Biochemist: The target is the divalent-cation tolerance protein CutA from Candidatus Marinimicrobia: MTEYVVLIISASSESESEEIISTLLNKRLIACANLSPKTTSSYWWKGSIEKADEFIITAKTRLSLVGKITEEVKIIHSYEVPEIIALPVLDGSRDYLDWLNDEITSDE

The starting antibody Fv is: VH: QVQLVQSGGGVVQPGRSLKLSCLASGYDFDDYLMNWVKQRPGRGLEWIGRINPLIDGKHYNQDFKDRFTISRDKSKNTLYLQMNSLRPEDTAVYYCARARGRALIDWGQGTLVTVSS VL: DIQMTQSPSTLSASVGDRVTITCKASENHRPEMSWYQQKPGKAPKLLIYGTDKLQTGVPSRFSGSGSGTDFTLTISSLQPDDFATYYCGQSSFDSTTFGQGTKVEVK

Predicted starting complex, target first:
């Protein structure tokens, strides 16, 4: 099955996204991340449909690190319940996946 | 057991500078955001700023941005507040506080700063 | 920046009373409120986080509620230890704002 995942993490601002990305990279919990342009999210919140401007972080890491990443993000995130979901990486180029693994080694 | 032990307060003349310290223990200093909070005698709480110690990311209340600087020394697990050009209205107790998410979960004992001639 | 209005400023109450303190805050992304208790000469103490979650070691007579811009701290049956000043607090990513405080004093 999958050893690697793509994490989807939502954040309230570009600045918050940059801090989350920097925190995870400095802890070697992710190998890389992409940041979306500003998006509009629509969601149910306490009985109402609400809208907000948000930013989406797409990060690549090992499935085994998702639990620790979730804890670290919750510590610094401005949302009480931040969106953090993992999508499986079904396949990829060998060199790229080797690089990904080397940057987030098991000691991290 | 988390502890935040503060030091560096005292009486200073207007226009002078003072550096407050907050020594953290009982947790991984790099993992949590740290804050400084001001409380004038008989007044409410006023947020000064916050730092992410891992990446040195800082945010300030605009009222303090020009005169106050937050810093840290990761090797000493110590948070600092450098206060410049002190004024009588800076007379207050200053707290450091550890954040988890949106809440200030641990507070130092407070450091009194008195600015008077 | 978050704008915050806490009321009342002072509240006189007797042991056993139900006490309610309110904060109105500017609407924010997924707004949440924290509540703090402070006694004279002491640092503030966290009571409630995430609007309605009780911090470890805080008595169950304290509760929080609210959504959007209106938030409430309730003490269901005031005890002698509860005479103190209470502050609401709300954080965004880059700022934190406190209410001006509510002093709960003996009637």

Where does it sit?

Structural biologist: Its heavy chain (HC) covers the target's helices around Glu19, Thr23 and Ile75, while its light chain (LC) reaches Tyr43 and the loop around Tyr79. Numbering is sequential along each chain, and binder residues are labelled HC or LC. Every structure and outcome here is computed, not measured.

Biochemist: What does HC Asn52Lys/Leu54Phe/Arg100Thr/Arg102Gly do? Asn52 hydrogen-bonds to the target's Glu19 and Thr23, Leu54 rests on Thr23, Asn26 and Lys27, Arg100 grazes Ile75, and Arg102 bonds to Ser78's backbone.

Structural biologist: It ranks far worse than the start, with no reliable placement. Bulkier residues may crowd the helix, but no mutation is isolated.

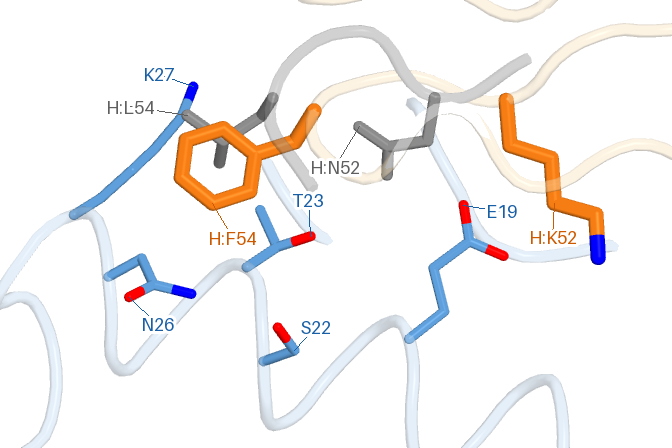
HC Leu54Phe and Asn52Lys by the target's Glu19, Thr23 and Lys27, with old side chains gray, new ones orange and target residues blue. Only one of the repeated predictions is pictured each time, with dashes for its possible hydrogen bonds; some don't hold up in repeat predictions, and the text doesn't count them.

Biochemist: And HC Leu33Met/Asn52Glu with LC Glu32Tyr/Phe93Val? HC Leu33 touches Ile76, LC Glu32 adjoins Glu80, and LC Phe93 covers Ser15, Glu16 and Glu19.

Structural biologist: Also far worse, and the pose is uncertain. HC Glu52 could repel Glu19, and valine offers less cover than a ring.

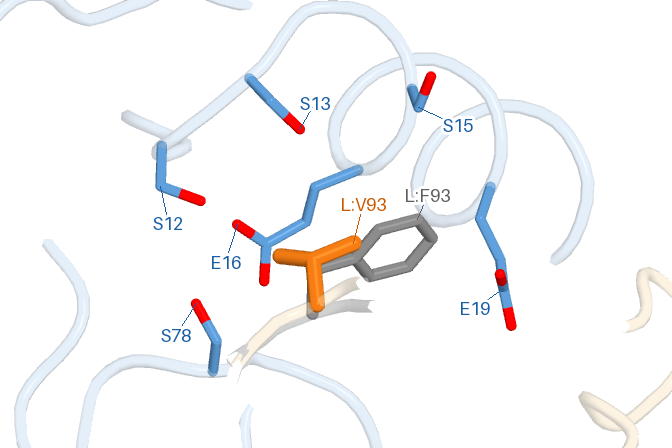
LC Phe93Val near Ser15, Glu16 and Glu19, overlaid on the earlier pose.

Biochemist: What about LC Ser92Gly/Phe93Tyr, where the serine only brushes Ser78?

Structural biologist: That ranks better and becomes the template, the design we build on. LC Tyr93 keeps the ring's contacts and adds hydrogen bonds to Glu19 and Ser15's backbone. Its hydroxyl plausibly suits this polar patch, though LC Gly92, without steady contacts, may contribute.

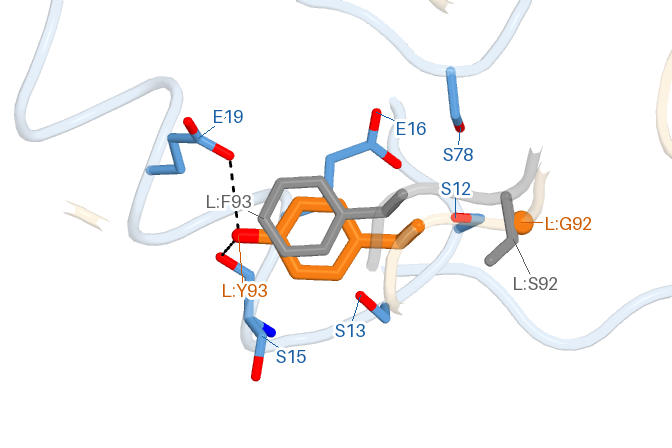
LC Phe93Tyr and Ser92Gly near Ser15, Glu19 and Ser78.

Biochemist: Take HC Asn52Asp/Leu54Asn with LC Tyr49Phe/Lys53Arg. Both original LC residues lean against Glu80.

Structural biologist: The variant ranks far worse and cannot be placed with confidence. Aspartate lacks asparagine's donor group and would bring negative charge toward Glu19, a possible cause.

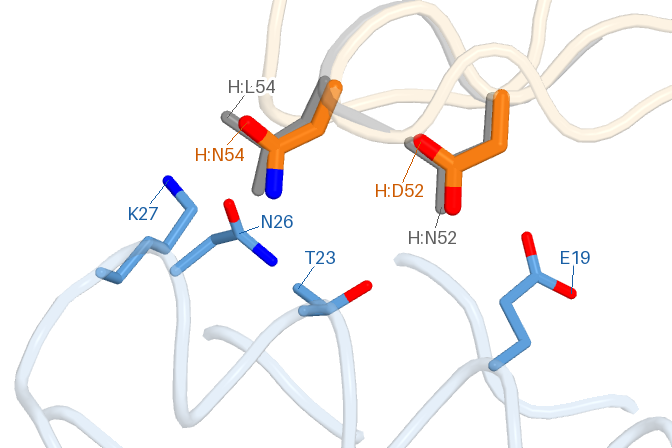
HC Asn52Asp and Leu54Asn near Glu19, Thr23 and Lys27, overlaid on the earlier pose.

Biochemist: How does HC Tyr32Arg/Leu54Ala with LC Glu32Leu/Tyr93Trp fare? HC Tyr32 lies on Ile75, and LC Glu32 now bonds to Glu80's backbone.

Structural biologist: Far worse than the template, without a dependable pose. Losing the tyrosine hydroxyl at LC 93 or nonpolar cover on the helices might matter.

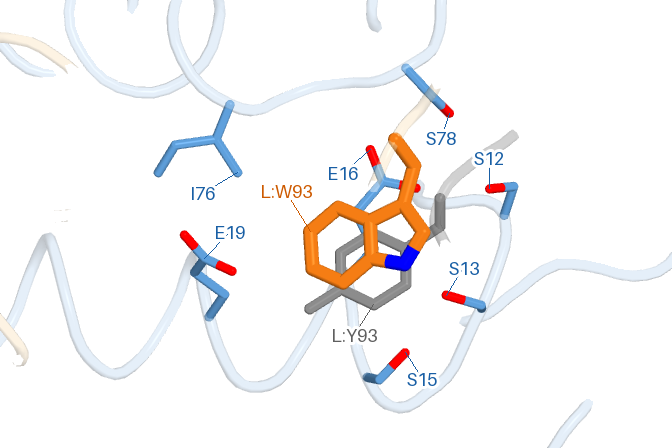
LC Tyr93Trp near Ser15, Glu16 and Glu19.

Biochemist: And HC Gly101Asn/Arg102Met/Ala103Thr with LC Glu32Thr? HC Gly101 pairs backbones with Ile75, Arg102 now meets Ile76 and Ser78, and Ala103 has no steady partner.

Structural biologist: The ranking is better, so all four carry forward. HC Asn101 keeps the pairing and adds bonds to the backbones of His77 and Tyr79, while HC Met102 lies against Ser78. LC Thr32 removes a negative charge beside Glu80, which gains a salt bridge with LC Lys53. Both the added bonds and the charge relief could help.

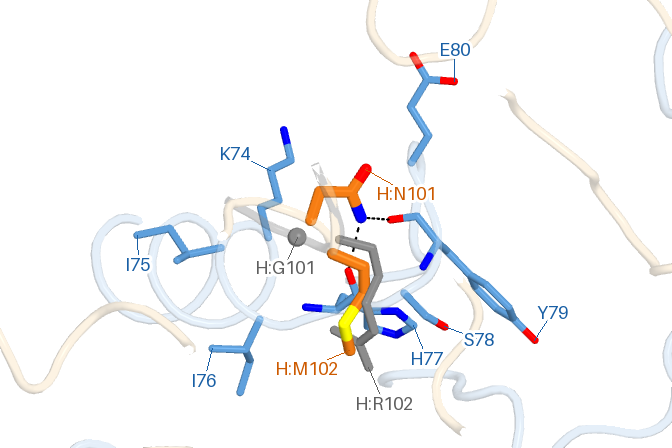
HC Gly101Asn and Arg102Met along the target's Ile75 to Glu80.

Biochemist: Consider HC Leu33Lys/Ile55Thr/Arg100Tyr with LC Gly50Pro. HC Ile55 spans Glu19, Ser22 and Asn26, and LC Gly50 skims Glu80.

Structural biologist: It ranks far worse, despite a salt bridge from HC Lys33 to Glu19. HC Thr55 scarcely reaches the helix, and HC Asn52 loses its bond to Thr23. The new charge pair apparently cannot make up for a looser fit.

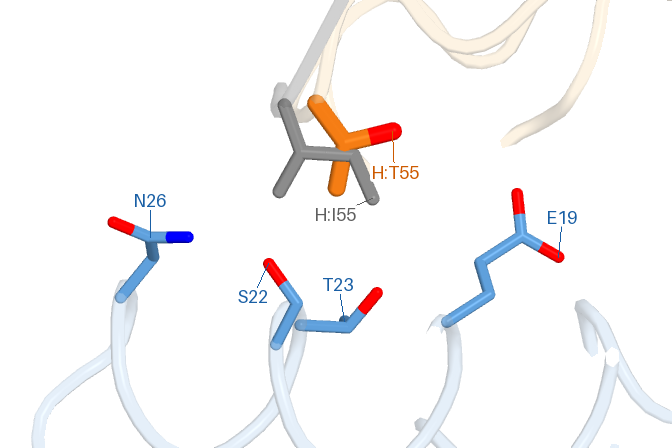
HC Ile55Thr near Glu19, Ser22 and Asn26.

Biochemist: What of HC Ile55Tyr/Arg100Val with LC Arg30Tyr/Tyr93Leu? LC Arg30 lies against Tyr43 and Tyr79 and salt-bridges Glu54.

Structural biologist: Far worse again, with no trustworthy pose. The replacements cannot supply that salt bridge or LC Tyr93's hydroxyl, which may explain it.

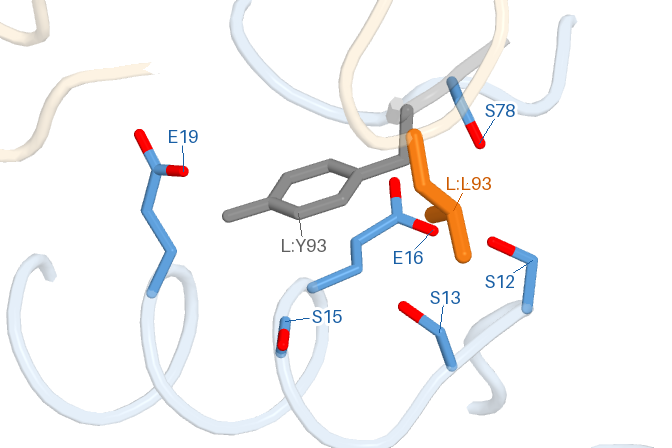
LC Tyr93Leu near Ser15, Glu16 and Glu19, overlaid on the earlier pose.

Biochemist: And HC Ile55Leu/Asn101Gln with LC His29Phe/Arg30Lys? LC His29 touches Ala52 and hydrogen-bonds to Tyr79.

Structural biologist: This one ranks worse. HC Leu55 and LC Lys30 preserve their contacts, while HC Gln101 trades His77's backbone for Glu80's. LC Phe29 has no steady partner and HC Asn52 releases Thr23, so lost polar contacts are plausible causes.

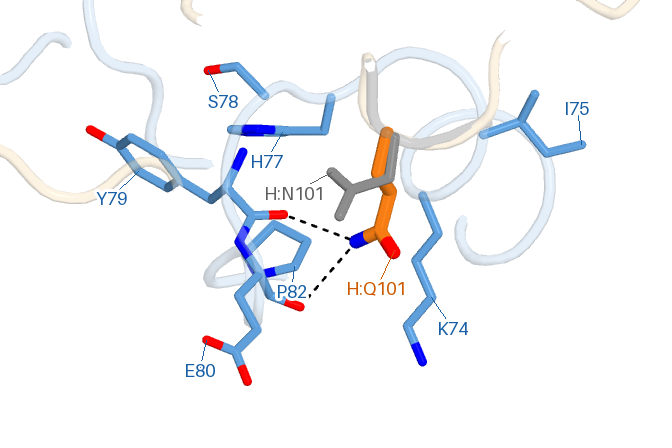
HC Asn101Gln near His77, Tyr79 and Glu80.

Biochemist: How about HC Tyr32Phe/Asn52Gln/Ala99Tyr with LC His29Gln? HC Ala99 only just reaches Ile75.

Structural biologist: The ranking is far worse and the placement unclear. Glutamine may be too long at HC 52, or tyrosine too large at HC 99.

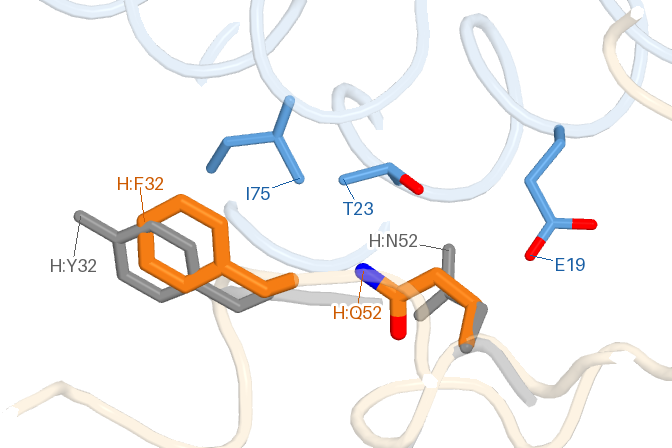
HC Asn52Gln and Tyr32Phe near Glu19, Thr23 and Ile75.

Biochemist: What happens with HC Leu33Pro/Arg100Ser, where the old residues rest on Ile76 and Ile75 respectively?

Structural biologist: It ranks far worse, with no settled pose. Both shorter residues probably cover the isoleucines poorly, and proline may distort the loop.

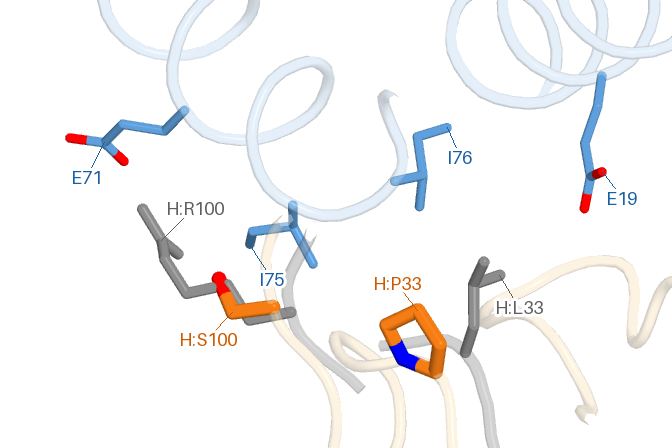
HC Leu33Pro and Arg100Ser near Ile75 and Ile76.

Biochemist: And HC Asp31Ile/Leu33Ile/Leu54Ile with LC Arg30Lys? HC Asp31 salt-bridges Lys27 but sits near Glu72.

Structural biologist: Far worse. HC Ile31 touches Ile75 instead, and LC Lys30 leaves Tyr43, Tyr79 and Glu54 for Ser78. Losing both salt bridges may outweigh a new one between HC Arg50 and Glu19. Lysine kept those contacts earlier, so its move probably depends on the accompanying mutations.

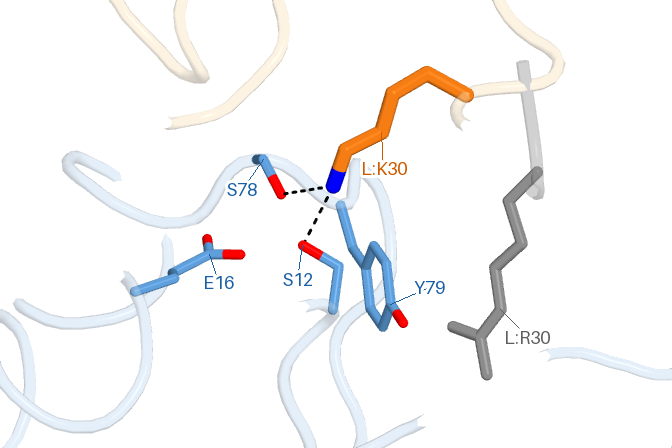
LC Arg30Lys near Ser78 and Tyr79, with the old binder overlaid on the new pose.

Biochemist: Now HC Asp31Asn/Asn101Trp/Met102Asn with LC Arg30Ser, at positions meeting Lys27, the Ser78 loop and Glu54?

Structural biologist: That variant ranks far worse, and its pose is unresolved. It removes both salt-bridging charges, and tryptophan may not fit against the loop's backbone.

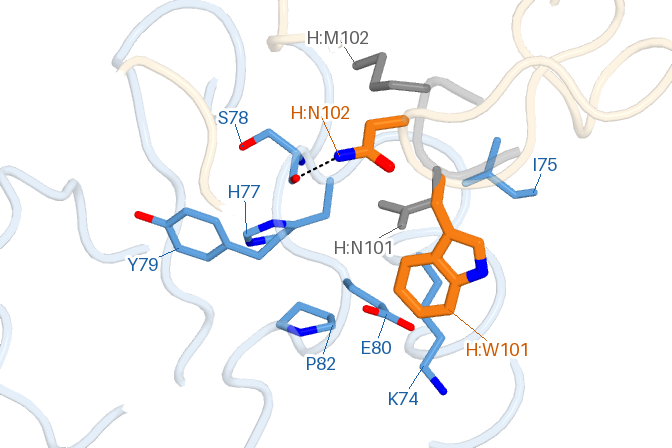
HC Asn101Trp and Met102Asn near His77, Ser78 and Tyr79.

Biochemist: What about HC Gly57Ile/Leu104Phe with LC Pro31Gly/Met33Phe? None of the old residues steadily touches the target.

Structural biologist: It ranks better and is the new template. HC Ile57 settles against Glu19, LC Phe33 bonds to Glu80 through its backbone, and LC Asn28 gains bonds to Trp45's backbone, Ser48 and Glu50, though the LC Lys53 salt bridge goes. Replacing proline with glycine may let that LC loop rearrange, but the credit cannot be divided.

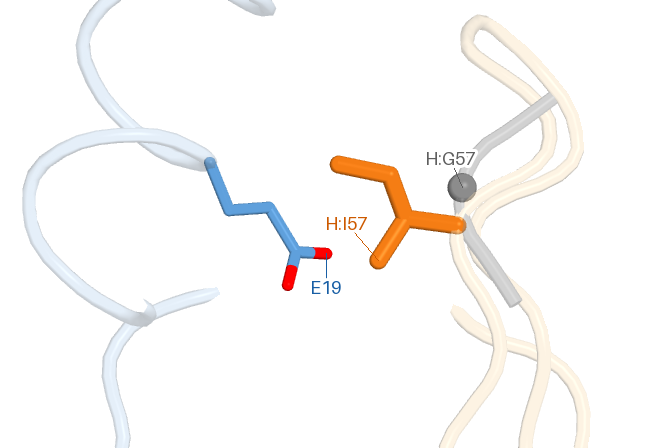
HC Gly57Ile beside Glu19.

Biochemist: And HC Leu54Gln with LC Gly31His? The leucine now covers Thr23 and Lys27, and the glycine brushes Ser78 and Glu80.

Structural biologist: The pair ranks worse. LC His31 contacts Ser78 and Tyr79, but LC Asn28 loses its bond to Trp45. HC Gln54 and Asn52 both let go of Thr23, suggesting that leucine helps seat their loop.

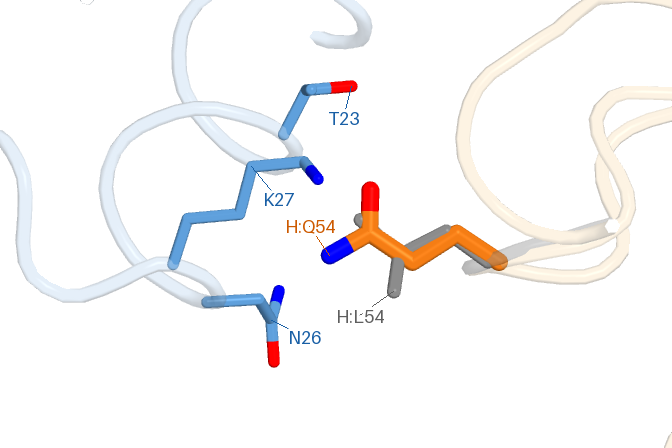
HC Leu54Gln near Thr23, Asn26 and Lys27.

Biochemist: Which design comes out best?

Structural biologist: The template carrying HC Gly57Ile/Gly101Asn/Arg102Met/Ala103Thr/Leu104Phe and LC Pro31Gly/Glu32Thr/Met33Phe/Ser92Gly/Phe93Tyr. It ranks far better than the start, with a confidently predicted interface: VH: QVQLVQSGGGVVQPGRSLKLSCLASGYDFDDYLMNWVKQRPGRGLEWIGRINPLIDIKHYNQDFKDRFTISRDKSKNTLYLQMNSLRPEDTAVYYCARARNMTFIDWGQGTLVTVSS VL: DIQMTQSPSTLSASVGDRVTITCKASENHRGTFSWYQQKPGKAPKLLIYGTDKLQTGVPSRFSGSGSGTDFTLTISSLQPDDFATYYCGQSGYDSTTFGQGTKVEVK

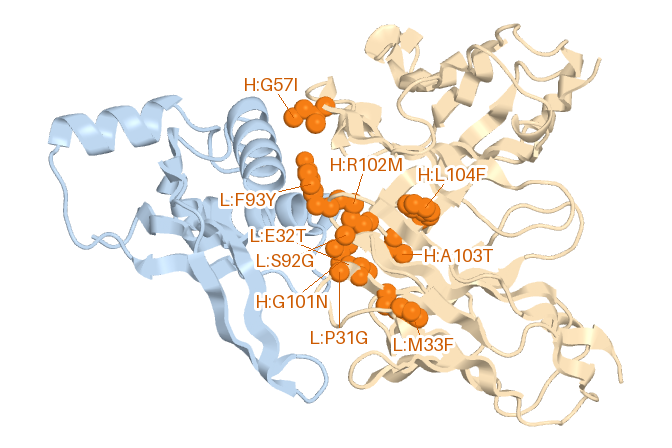
The final complex, with the target pale blue, the binder pale orange and changed side chains as orange spheres.

Biochemist: So what does this target want?

Structural biologist: The predictions favor nonpolar cover on its helices: HC Tyr32 and Leu33 on Ile75 and Ile76, HC Leu54 on Thr23, and HC Ile55 and Ile57 by Glu19. They favor well-fitted hydrogen bonders: HC Asn52 for Glu19 and Thr23, HC Asn101 for the loop's backbone, LC Tyr93 for Ser15 and Glu19, and LC Asn28 for Ser48 and Glu50. Charges pair HC Asp31 with Lys27, HC Arg100 with Glu71, and LC Arg30 with Glu54.

Avoid acidic side chains facing Glu19 or Glu80, and be wary of replacing HC Leu33, Asn52, Leu54 or Arg100, or LC Arg30. Every variant that did so ranks worse, though always with other mutations present.